The target is a DUF7336 domain-containing protein from Bacillota.

Target sequence: MVAVFLLQHYYEVENLEETKIIGIYSTKEKAEVIIRKYQELPGFKLYPGGFYIDEYNLDEDNWTEGFINVG

Starting antibody Fv, numbered sequentially along each chain: VH: QVQLQQSGPRLVRPSQTLSLTCAISGDSISRLGYYWSWIRQSPSRGLEWLGRTNKRSPLDNYYAVSVKSRITVNPDTSRNQFTLQLNSVTPEDTALYYCAREDFEPEKGYGFGYWGQGTLVTVSS VL: QSALTQPASVSGSPGQSITISCTGTSSDVGRFYSVSWYQQHPDKAPKVLLYDVKPASSGVSSRFSGSKSGNTASLTISGLQAEDQADYHCSSYTSDFYFVFGGGTKLTVL

Structure prediction before any mutation:
């Protein structure tokens, strides 16, 4: 199993949610280096707690069950 | 309004695990953009941040270097609470323990906007 | 050993102004929006006063104000009142995803 690490940034203003994919990295440590850099950038520095790292295995489905629209 | 209510034993023997719970009302443990922390206070060390968690990902958990080998902070979405586990305690872990929410305010910054009532935990034989 | 340095105690008379300093490094206090200030009365949880240099909410008295220059943050309390007698703490979020606290400052109103 090869794991990858998705780095996103989230913030919410006036009930609007914004999520950005910053990148996908081969190690958690590489993602943390990017967080330290982005913390100093405009916008991101106003929401320093909005960074999230998620682990995924390559070639593994993450929606293993369907969904339905309920009208 | 957000309220944090702490619970857990107040006397723990050396080498055992200290376990505390923080129940959240007026907010959700699952809400993005916020972190949930444990902080302790002792006369010798003052306030000391221990660690944080959120529901999104356990990879976003960070812990103070002084305790990182012994600490776990976990969310519990079914009960809208989060927990502290501190293993292998010694009398030096005797302190007043607080849970808190990290608030993020645009163009102001962030800090601990909501605190639990505090739980005095004594570690002794 | 706090990573942030605060004076252990300060005092003032009713009506006066006092200032409490909090000194760290470019990796904590010197970062944008990194500092917060807390008031703690005996037997009570800390209460946030400032996020960085601004009041945390409209419920915080305008007598509390903040400033920051380089690696030093300051909390100023004007028009001292007896109720201001408490412990005051600064905190900072660091670039390594930690929080650090100052050692705390005991304010005595004479």

All structures and binding effects here are computed estimates that experiments would have to confirm.

## Variant 1

Heavy-chain L32→R puts a charge in CDR-H1. The starting design, the first parent, has no reliable placement on the target, so its contacts are unknown. Going by the prediction, the substitution probably leaves binding about as tight. The placement stays uncertain, and the parent is kept.

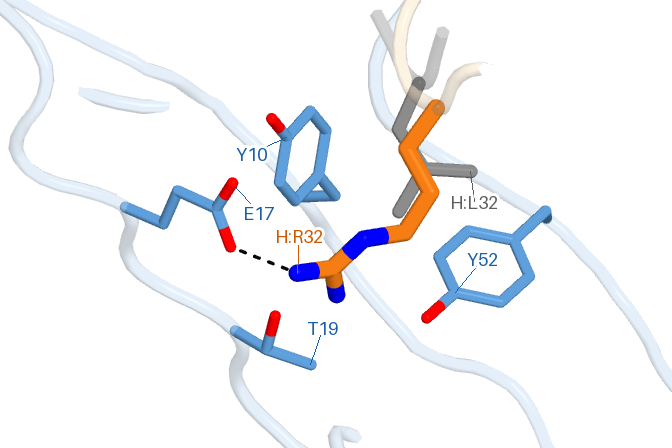
Heavy-chain L32→R, with the old side chain gray, the new one orange, and target Y10, E17, T19 and Y52 blue. Only one of the repeated predictions is pictured each time, with dashes for its possible hydrogen bonds; the text counts only contacts that most of the models share.

## Variant 2

Light-chain Y33→I trades a CDR-L1 aromatic ring for a branched aliphatic group. Its predicted effect is to leave binding much as it is. No dependable pose emerges, and Y33 stays.

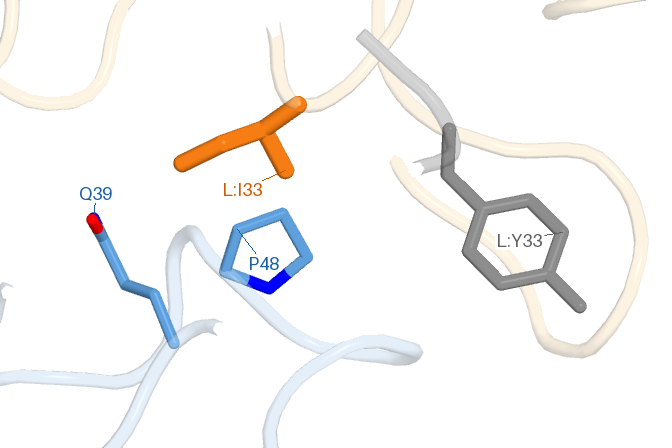
Light-chain Y33→I with target Q39 and P48, the old binder overlaid on the new pose.

## Variant 3

Light-chain D96→P removes a CDR-L3 carboxylate. When it is modeled, the complex is destabilized. Either the lost charge or proline's backbone restriction could be responsible, but there are no trustworthy contacts to check. D96 stays.

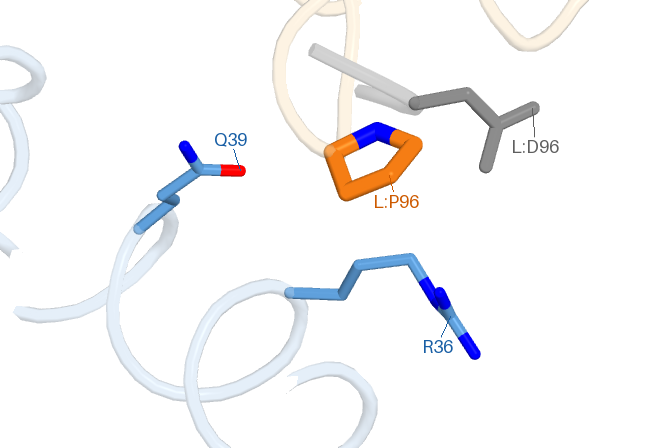
Light-chain D96→P with target R36 and Q39.

## Variant 4

Heavy-chain F104→Y and light-chain F32→Y/D96→S add hydroxyls to two rings and remove a negative charge. The bottom line is poorer predicted binding. The pose remains unresolved and no single substitution can be blamed, so all three are dropped.

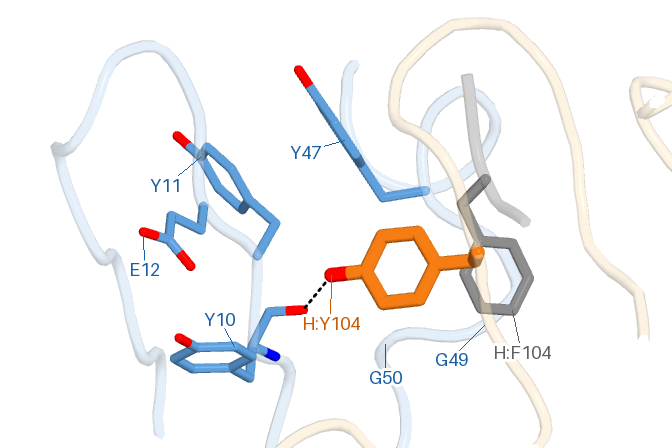
Heavy-chain F104→Y with target Y10, Y11, E12, Y47, G49 and G50.

## Variant 5

Heavy-chain N54→F replaces a small CDR-H2 amide with a hydrophobic ring. The modeled grip on the target loosens. Without a settled pose the cause is unclear, and N54 stays.

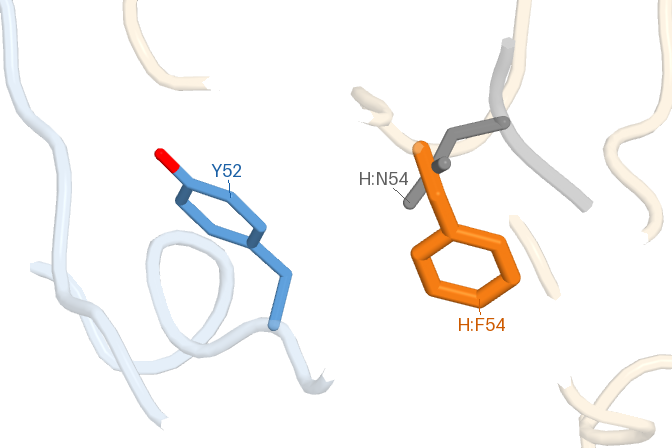
Heavy-chain N54→F with target Y52.

## Variant 6

Heavy-chain D60→S exchanges a CDR-H2 carboxylate for a neutral hydroxyl. The computation suggests this probably leaves the antibody binding more tightly. A credible pose appears, with S60 hydrogen-bonding to the backbone of target I53. Removing a negative charge may also ease the approach to a strand that carries target D54 and E55. This becomes the parent.

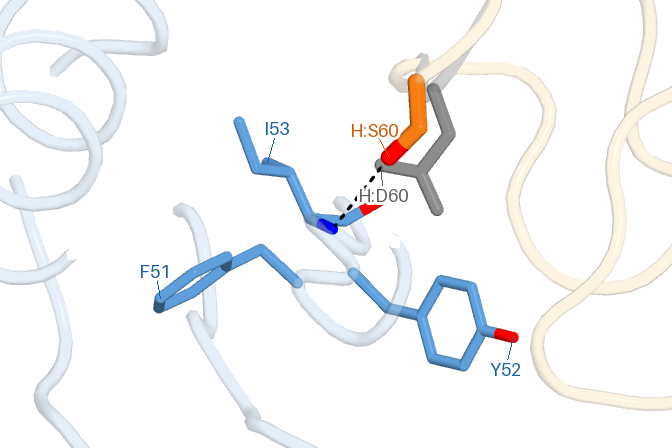
Heavy-chain D60→S with target F51, Y52 and I53.

## Variant 7

Heavy-chain S60→A/P106→W comes with light-chain F97→V. In the parent, S60 bonds to the target I53 backbone, P106 rests on target Y47, and F97 lies against target helix residues E32, I35 and R36. What the set does to predicted binding is weaken it greatly. The pose becomes uncertain. The missing hydroxyl, the bulky tryptophan or reduced coverage of the helix could each contribute. The parent is kept.

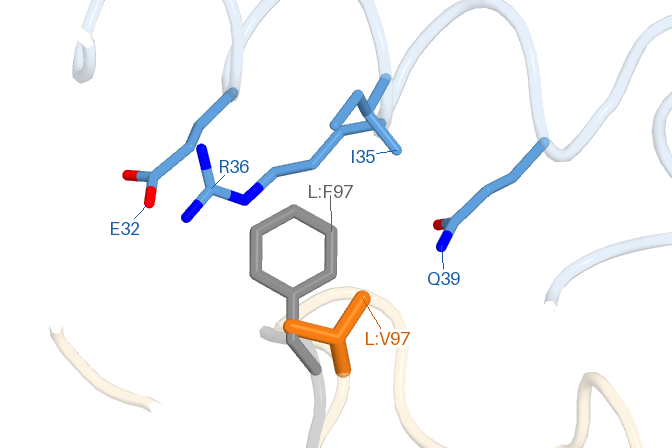
Light-chain F97→V overlaid on the parent's pose, with target E32, I35, R36 and Q39.

## Variant 8

Heavy-chain R56→F replaces a CDR-H2 arginine that lies against target Y52 and forms a salt bridge with target D54. When it is modeled, the complex is strongly destabilized. No reliable pose remains. Phenylalanine cannot pair with a carboxylate, and its rigid ring may fit poorly where a flexible side chain sat. R56 stays.

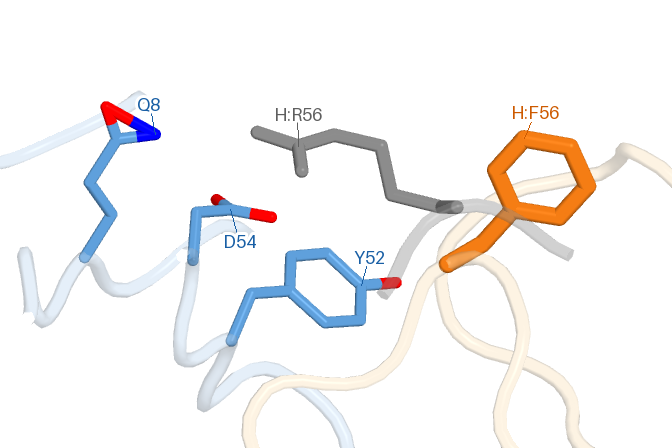
Heavy-chain R56→F overlaid on the parent's pose, with target Q8, Y52 and D54.

## Variant 9

Heavy-chain F104→R changes a CDR-H3 ring that touches target Y47. The bottom line is much poorer predicted binding. The antibody loses its defined placement, plausibly because this patch suits a nonpolar ring and offers little compensation for burying a charge. F104 stays.

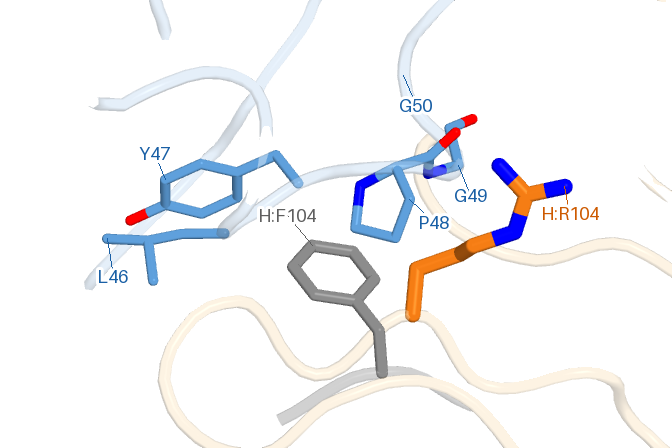
Heavy-chain F104→R overlaid on the parent's pose, with target L46 through G50.

## Variant 10

Heavy-chain L32→P/K55→F comes with light-chain F32→E. Heavy-chain L32 touches target Y10 and Y52, K55 has no lasting contact, and light-chain F32 leans on target K45. The predicted grip tightens.

Heavy-chain P32 keeps only the Y10 contact, and F55 finds no steady partner. Light-chain E32 still lies against target K45 and adds a salt bridge to it, while the light-chain S95 backbone gains a hydrogen bond to target Q39. The charge pair is a plausible contributor, though its effect is not isolated. All three substitutions enter the parent.

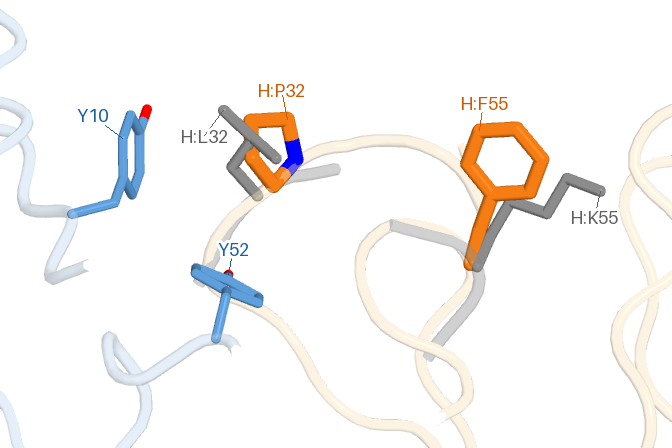
Heavy-chain L32→P/K55→F with target Y10 and Y52.

## Variant 11

Heavy-chain Y110→K joins light-chain S95→K/D96→S. Y110 sits against target P48, the S95 backbone bonds to target Q39, and D96 forms a salt bridge with target R36. By the prediction, these probably leave the antibody binding far less tightly. The pose is no longer dependable. Adding positive charge while removing R36's acidic partner may be unfavorable, as may losing the ring against P48. The parent is kept.

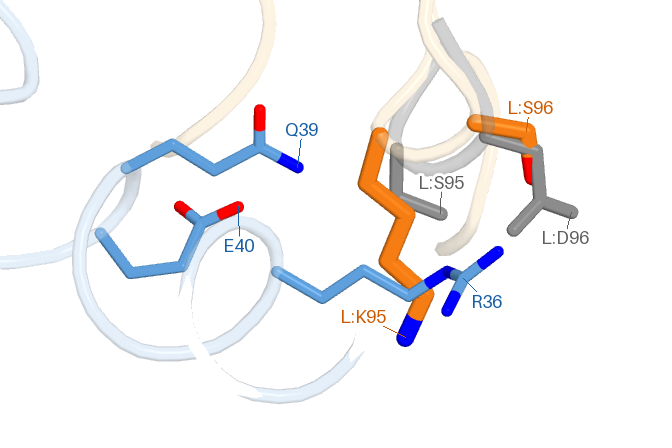
Light-chain S95→K/D96→S overlaid on the parent's pose, with target R36, Q39 and E40.

## Variant 12

Heavy-chain R56→P/F104→L joins light-chain Y93→L. In this parent, R56 hydrogen-bonds to target Q8 besides engaging Y52 and D54. F104 covers target L46, Y47 and P48, and Y93 also touches P48. What the set does to computed binding is weaken it sharply. New contacts cannot be assigned. Leucines may replace flat rings poorly around P48, and proline may distort CDR-H2. None is carried forward.

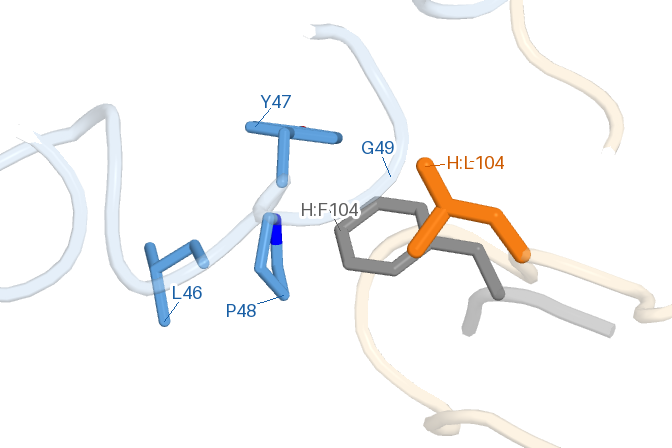
Heavy-chain F104→L with target L46, Y47, P48 and G49.

## Variant 13

Heavy-chain P32→R/Y35→F joins light-chain S34→G. P32 touches target Y10, Y35 rests on target G49 and hydrogen-bonds to the target F51 backbone, and S34 has no persistent contact. When the set is modeled, the complex is essentially unaffected.

R32 reaches target Y10 and Y52. F35 keeps the G49 contact without the hydrogen bond, and heavy-chain R56 loses its bond to target Q8. Those bonds may matter little, or the added packing may offset them. The parent is kept.

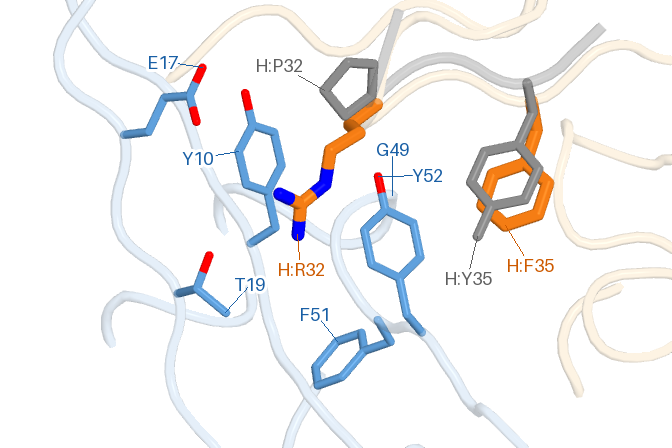
Heavy-chain P32→R/Y35→F with target Y10, G49, F51 and Y52.

## Variant 14

Heavy-chain G33→L/R56→Y joins light-chain R31→H. The G33 backbone bonds to target Y52, R56 engages target Q8, Y52 and D54, and R31 forms a salt bridge with target E40. The bottom line is poorer computed binding. No clear pose survives. Leucine may crowd the glycine site, and neither arginine's replacement offers a dependable positive charge. All three are dropped.

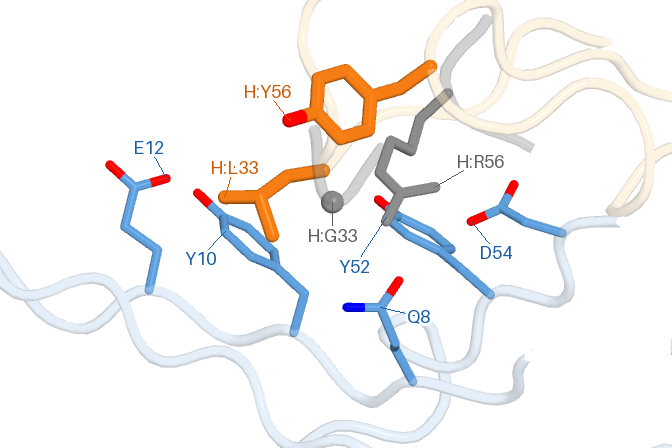
Heavy-chain G33→L/R56→Y with target Q8, Y10, Y52 and D54.

## Variant 15

Heavy-chain P32→R, now alone, replaces the proline resting on target Y10. The predicted grip neither tightens nor loosens appreciably. R32 keeps the Y10 contact, while heavy-chain R56 loses its contacts with target Q8, Y52 and D54. This suggests that the cost of R56→F involves more than losing those interactions. P32 stays.

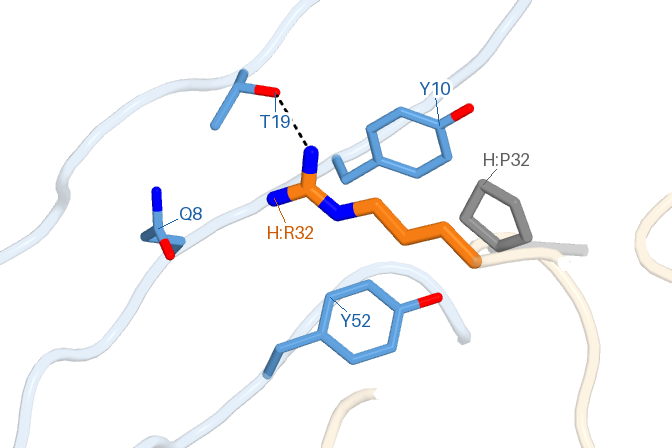
Heavy-chain P32→R with target Q8, Y10, T19 and Y52.

## Variant 16

Light-chain F99→W enlarges a CDR-L3 ring that has no sustained target contact. According to the model, it probably leaves the antibody binding far more tightly. W99 makes no steady contact either. Elsewhere, heavy-chain Y110 gains a hydrogen bond to the target K45 backbone, and heavy-chain F104 loses contact with target Y47. The larger ring may reposition CDR-H3, but the contacts do not clearly explain so large a gain. W99 is kept.

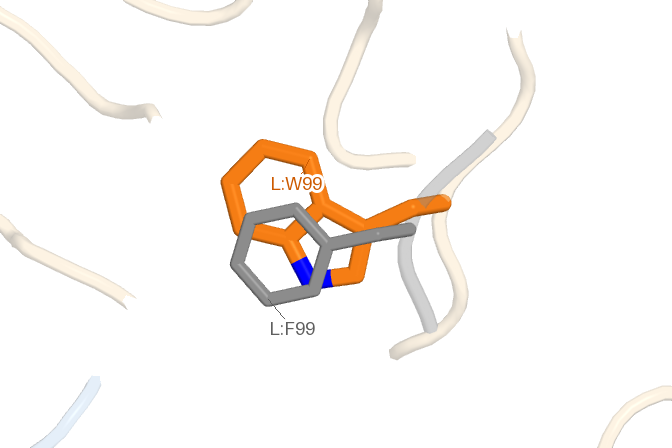
Light-chain F99→W, with no target residue near enough to draw.

## Final design

Variant 16 is the best overall, carrying heavy-chain L32→P/K55→F/D60→S and light-chain F32→E/F99→W. It is predicted to bind far better than the start, with moderate confidence in the interface.

Final sequence: VH: QVQLQQSGPRLVRPSQTLSLTCAISGDSISRPGYYWSWIRQSPSRGLEWLGRTNFRSPLSNYYAVSVKSRITVNPDTSRNQFTLQLNSVTPEDTALYYCAREDFEPEKGYGFGYWGQGTLVTVSS VL: QSALTQPASVSGSPGQSITISCTGTSSDVGREYSVSWYQQHPDKAPKVLLYDVKPASSGVSSRFSGSKSGNTASLTISGLQAEDQADYHCSSYTSDFYWVFGGGTKLTVL

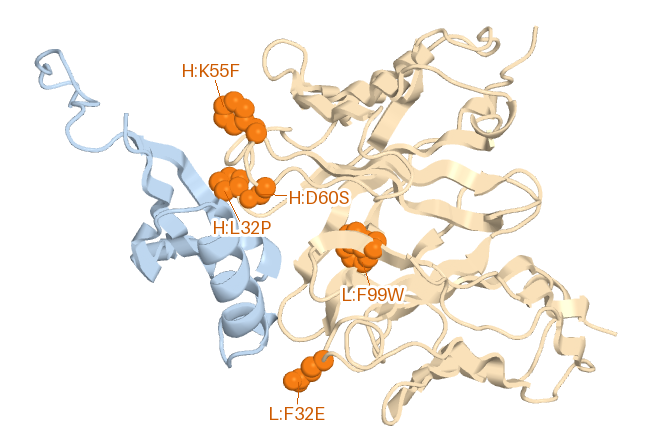
The final complex, with the target pale blue, the binder pale orange and side chains that differ from the start as orange spheres.

## What the predictions favor

Around target K45 to G49, the predictions favor rings: heavy-chain Y35, F104, P106 and Y110, and light-chain Y33. Light-chain F97 and heavy-chain framework Y62 add aromatic packing on the helix bearing target E32. Complementary charges accompany them, with light-chain R31, E32 and D96 pairing with target E40, K45 and R36, respectively.

Along the target strands, heavy-chain G33 bonds through its backbone to Y52, heavy-chain R56 meets Q8, Y52 and D54, and heavy-chain L59 covers F5 and I53 to E55. Serine is favored over aspartate at heavy-chain 60, although in the final model heavy-chain S57 makes the bond to target I53. Tryptophan is favored over phenylalanine at light-chain 99, apparently indirectly, while heavy-chain 32 tolerates varied side chains.

The predictions argue against phenylalanine at heavy-chain 54 or 56, arginine at heavy-chain 104, and proline at light-chain 96. Replacing interface aromatics with aliphatic or charged residues, or removing light-chain salt bridges, also looks unfavorable, though that evidence comes mostly from combined substitutions.